Editing a nanobody against an archease

A phenylalanine, two residues ahead of a proline in the same loop, marked the binding site on this archease from Acidobacteriota, possibly one domain of the protein. The structures and binding effects described here may be plausible, but all were computed and none measured.

Target: MRRLLDHTADLRAEIEAPDLDALHAEAAALVRETLVGDSPVAGRVERRLAREGEDDAERFFRFVRELVYLFDAEGFLPSSARIEGDEVVVAGERFEPARHVAERQVKALTRHRFRFESGPGGARAELVFDL

Starting nanobody: QVQLQESGGGLVQAGGSLRLSCAASGRTDILAFIGWFRQAPGKEREFVTAIMWRGSYANYADSVKGRFTISRDNAKNTAYLQMNSLKPEDTAVYYCAGRGYRRLAKPGELYYWGQGTQVTVSS

Numbering is sequential along each chain, not Kabat or IMGT. The site comprised the target's F95 to Q105 loop, the strand residue R94 before it, and a helix end spanning F71 to G75. Every edit was to the binder's baseline, meaning the best design so far.

Y111W changed a CDR3 tyrosine with no steady target contact. The variant was predicted to bind more strongly and became the baseline. Both W111 and the binder's F33 now rested against target P97, so the larger ring probably helped enclose that proline.

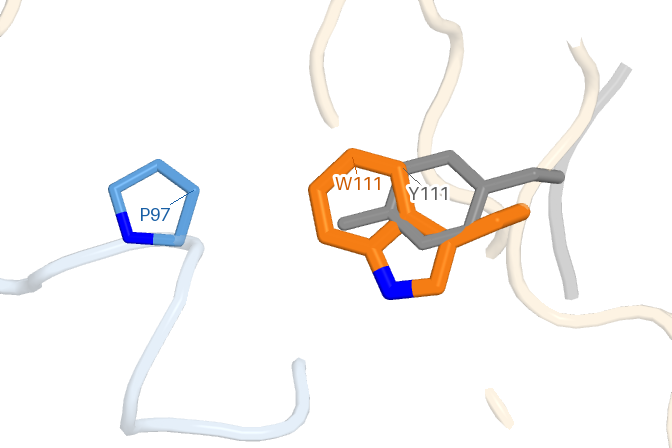
Y111W beside target P97, with the old side chain gray, the new one orange and target residues blue. Each close-up shows one of several predicted models, with close polar atoms joined by dashes; some don't hold up in repeat predictions, and the text doesn't count them.

M52L and Y101I came together. In CDR2, M52 touched target F71 and D72, while CDR3's Y101 lay along target A102, E103, R104 and Q105. The pair shifted predicted binding unfavorably and was dropped. L52 kept both partners, but I101 reached only target R104 and Q105. Lost coverage may explain it, though neither edit was isolated.

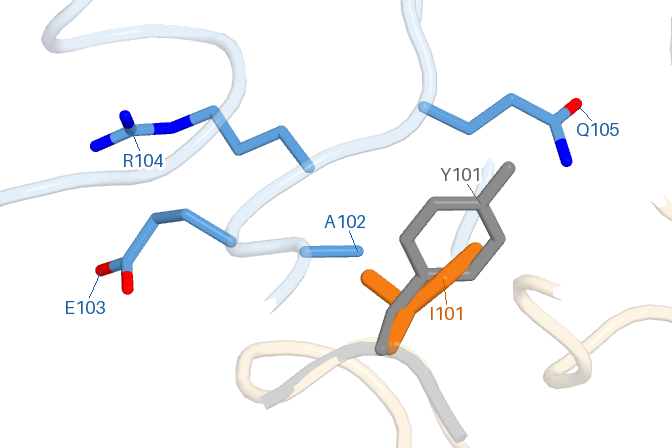
Y101I with target A102, E103, R104 and Q105.

R54D and Y101M replaced a CDR2 arginine that grazed target D72 and Q105, along with that same tyrosine. For predicted binding, this was severely detrimental. No reliable pose emerged, leaving no contacts to interpret. An aspartate near target D72 might be repelled, but losing the ring could matter as well.

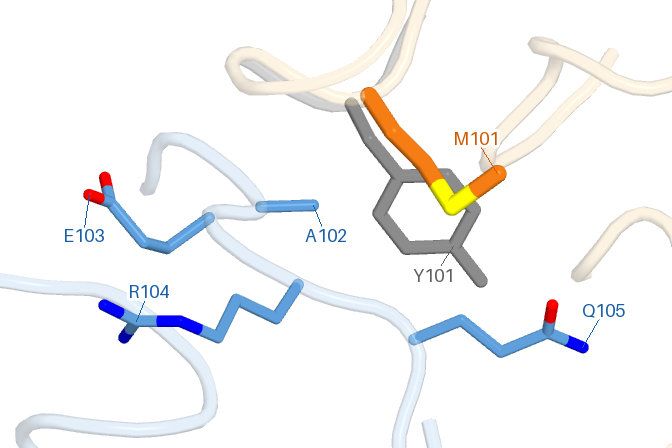
Y101M laid onto the earlier design's pose, with target A102, E103, R104 and Q105.

S56A and R99Q followed. CDR2's S56 shared a backbone hydrogen bond with target D72, and CDR3's R99 bonded to the backbone of target P97 and H100 while touching V101. The variant was modelled as the stronger binder, and both edits were kept. A56 retained its bond, Q99 added one to the target's A102 backbone, and binder L110 met target V101. The shorter, neutral glutamine may have fitted this loop better.

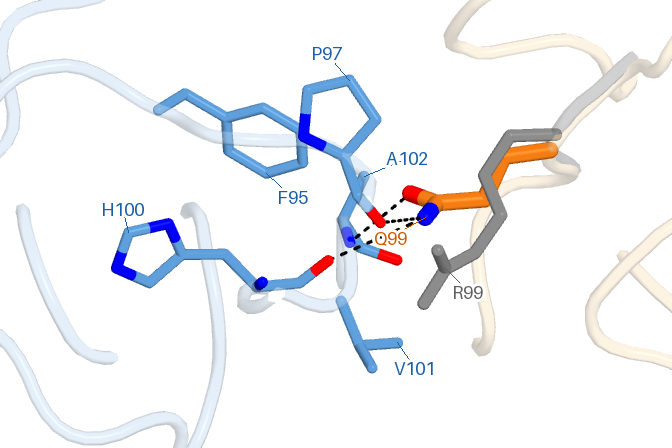
R99Q with target F95, P97, H100, V101 and A102.

Q99R alone restored arginine in place of the glutamine bonded to target P97, H100 and A102. It moved computed binding unfavorably, so Q99 stayed. The bond to target A102 and binder L110's contact with target V101 both vanished. With A56 unchanged, this supported a contribution from glutamine itself.

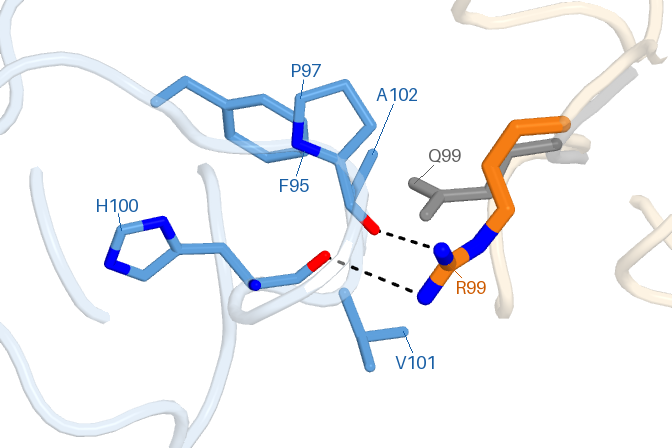
Q99R with target F95, P97, H100, V101 and A102.

Y101F and L110G removed the hydroxyl from the ring lying along target A102 to Q105, and the leucine side chain touching target V101. The predicted effect was about neutral, and the baseline stood. F101 kept all its neighbors, while G110 had no steady contact. Unless the edits offset each other, both hydroxyl and leucine were dispensable.

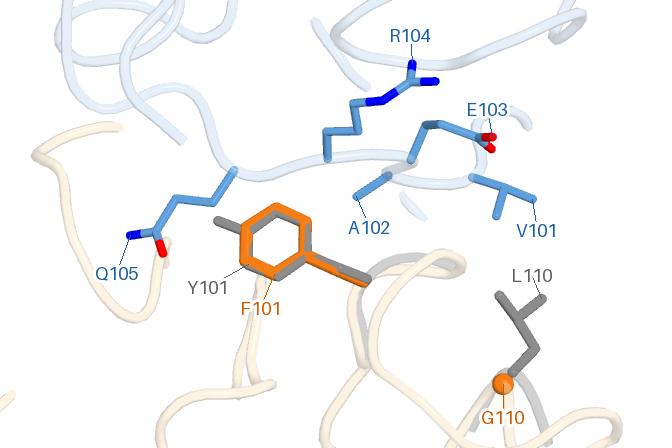
Y101F and L110G with target V101, A102, E103, R104 and Q105.

A50F and L110Y enlarged a CDR2 alanine touching target P97 and the leucine on target V101. This variant was expected to bind more weakly and was discarded. F50 reached target F95 and P97, but Y110 found no steady partner. Binder F47 lost target P97, M52 lost target D72, and Q99 lost its bond to target P97, suggesting that added bulk displaced neighbors.

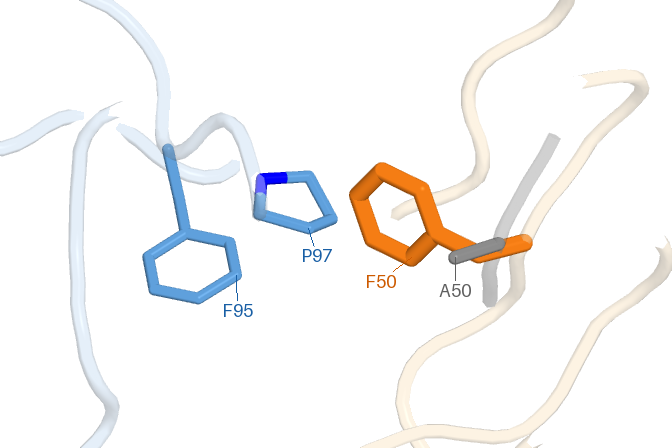
A50F with target F95 and P97.

G100Y and Y101G moved the CDR3 ring back one position. G100 had only brushed target A102, whereas Y101 covered target A102 to Q105. Predicted binding fell sharply, and neither edit was kept. Y100 made no steady contact and G101 merely grazed target A102. Binder L31 and A32 picked up target Q105, but R54 neared the like-charged target K107, F33 left target P97, and Q99 lost its bonds to target P97 and H100. A ring next door apparently could not substitute.

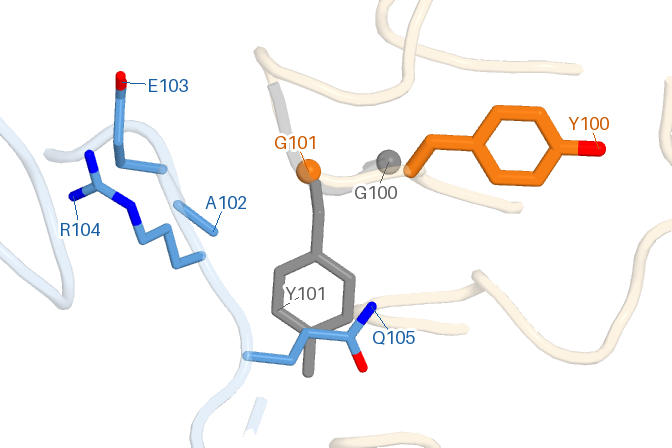
G100Y and Y101G with target A102, E103, R104 and Q105.

Q99R returned alongside R102I. Q99 bonded to the target loop's backbone, while CDR3's R102 touched target V101 and E103, paired backbones with A102 and E103, and formed a salt bridge to E103. The combination was strongly detrimental in the prediction and was rejected. The earlier Q99R losses recurred, and I102 kept target V101 and the A102 bond but lost E103 entirely. Since Q99R alone cost less, R102's hold on that glutamate probably mattered.

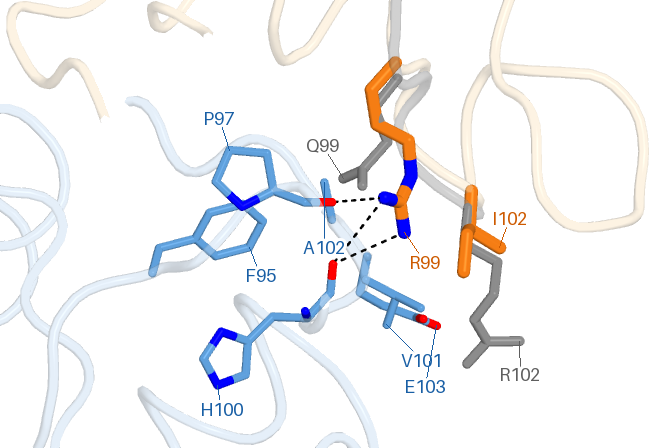
Q99R and R102I with target F95, P97, H100, V101, A102 and E103.

A56P and Q99M altered the alanine hydrogen-bonded to target D72 and the glutamine bonded to target P97, H100 and A102. The variant was predicted to be the stronger binder and became the baseline. Those bonds gave way to packing, with P56 against target A73 and M99 among target F95, P97, V101 and A102. Methionine plausibly suited that nonpolar cluster, and proline may have stiffened CDR2, but their shares could not be separated.

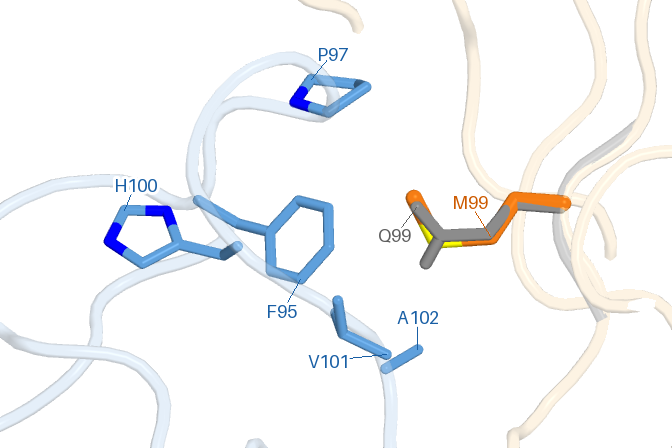
Q99M with target F95, P97, H100, V101 and A102.

N59S shortened a CDR2 asparagine that by then leaned on target P97. It left modelled binding about where it was, so N59 remained. S59 only skimmed target F95 and P97, suggesting that close packing here added little.

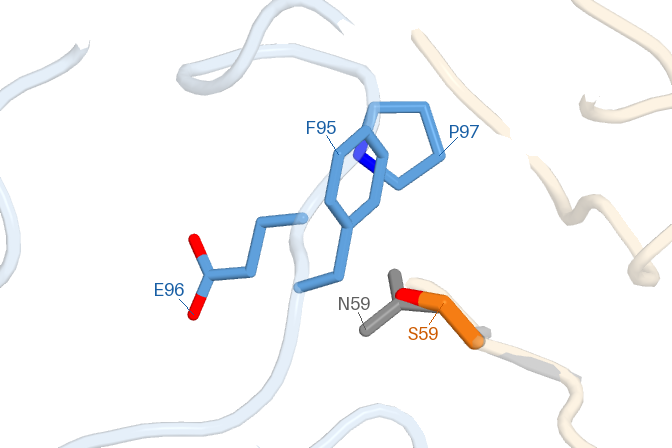
N59S with target F95, E96 and P97.

N59L and R103W changed that asparagine on target P97 and a CDR3 arginine. R103 had a backbone bond and a salt bridge to target E103, and touched both it and the like-charged target R104. The pair was detrimental to predicted binding and was set aside. L59 touched target E96 and P97, while W103 kept the backbone bond and target R104. Losing the salt bridge may have outweighed any relief from repulsion.

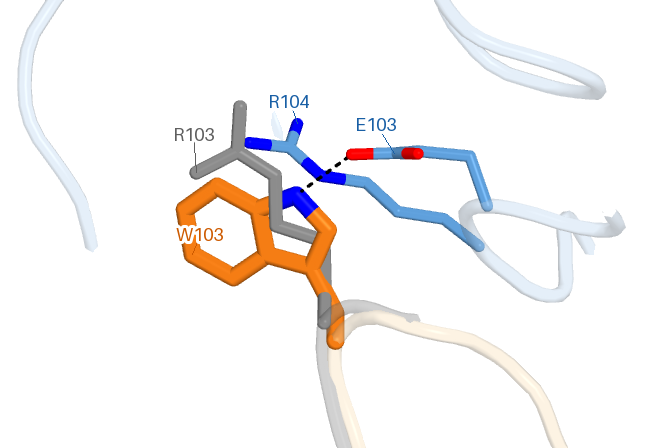
R103W with target E103 and R104.

N59G and R103Y revisited the same residues, on target P97 and target E103 and R104 respectively. This variant was computed to bind more weakly, leaving the baseline unchanged. G59 had no steady contact, and Y103 behaved like the tryptophan. The missing salt bridge was a common thread, although position 59 changed both times.

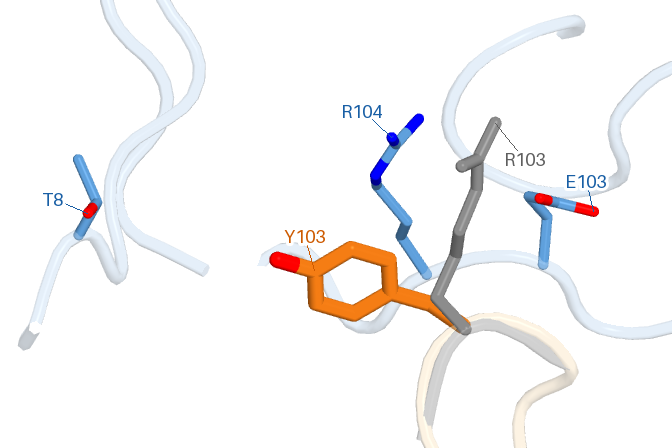
R103Y with target T8, E103 and R104.

Y101R alone replaced the ring spanning target A102 to Q105. It shifted predicted binding steeply downward and was not adopted. R101 touched target R104 and hydrogen-bonded to Q105, but lost A102 and E103. Only phenylalanine had preserved the full coverage, so this stretch seemed to prefer a flat ring, and a positive charge beside target R104 may have hurt too.

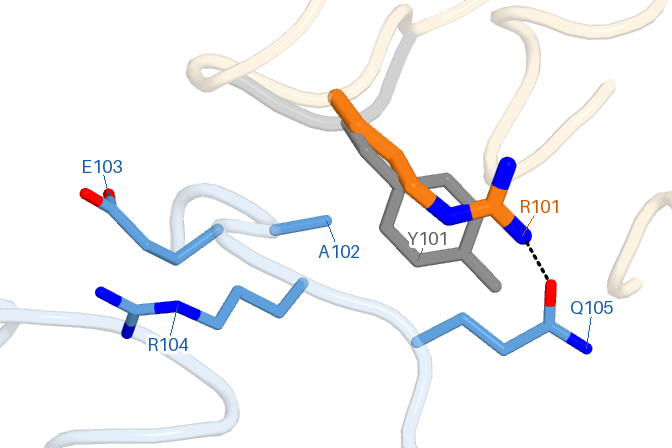
Y101R with target A102, E103, R104 and Q105.

Y57E replaced a CDR2 tyrosine that lay against target E74, G75, R94 and F95 and bonded to the F95 backbone. It was highly detrimental to expected binding, so Y57 stayed. E57 gained a salt bridge to target R94 and still touched E74, but lost G75 and F95. The ion pair apparently could not repay the lost packing and hydrogen bond, especially beside another glutamate.

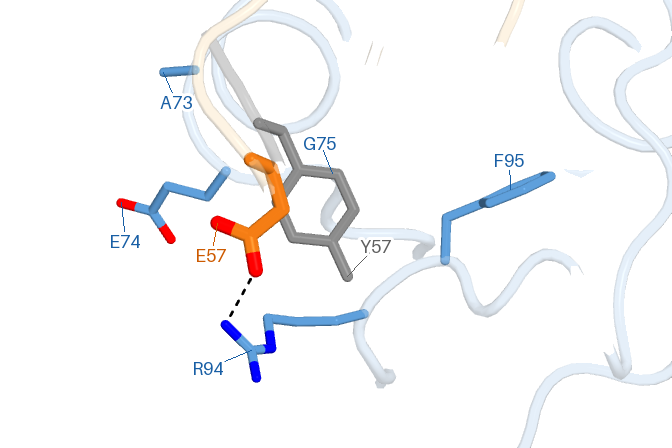
Y57E with target A73, E74, G75, R94 and F95.

F33Y added a hydroxyl to the CDR1 ring resting on target F95. The variant was predicted to be the weaker binder and was not kept. Y33 touched both target F95 and P97, so the contacts did not explain the loss. Burying a polar group may have been costly.

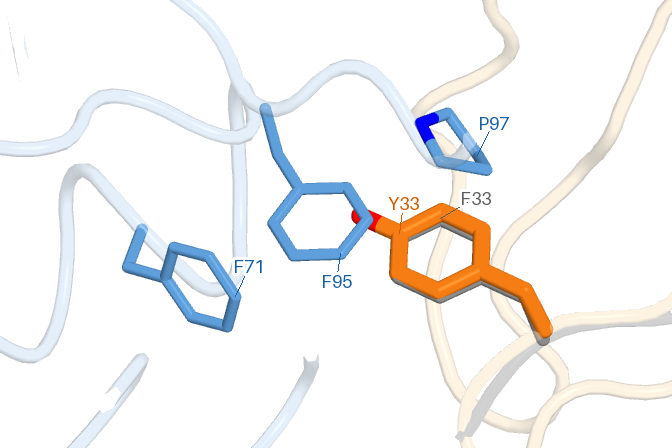
F33Y with target F71, F95 and P97.

The best design was the baseline established by A56P and Q99M. It differed from the start by S56P, R99M and Y111W, had a confidently modelled interface, and was predicted to bind far better.

Final nanobody: QVQLQESGGGLVQAGGSLRLSCAASGRTDILAFIGWFRQAPGKEREFVTAIMWRGPYANYADSVKGRFTISRDNAKNTAYLQMNSLKPEDTAVYYCAGMGYRRLAKPGELWYWGQGTQVTVSS

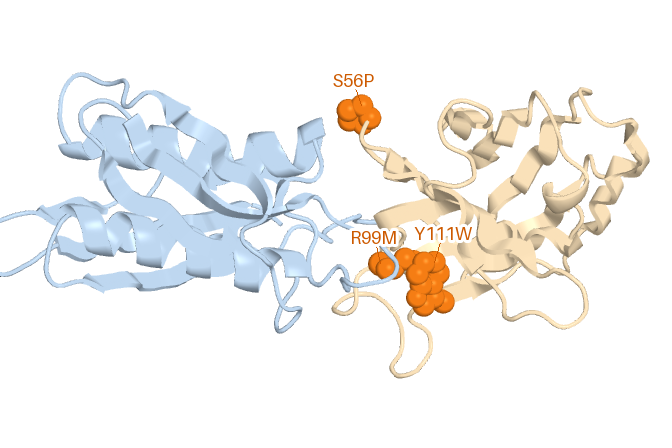
The whole final complex, with the target pale blue, the binder pale orange and side chains that differ from the start as orange spheres.

Overall, the predictions favored nonpolar cover around target F95, P97 and V101, supplied by binder F33, M99 and W111, with P56 accompanying M99 and resting on target A73. They favored tyrosine at binder 57 between the target's helix end and F95, an aromatic ring at binder 101 along target A102 to Q105, and probably arginines at binder 102 and 103 facing target E103. Serine at binder 59 was tolerated, as was glycine at 110 alongside F101. The changes to avoid, by these predictions, were trading the rings at binder 57 or 101 for charges, arginine at 99, a hydroxyl at 33, and added bulk at 50 and 110 together.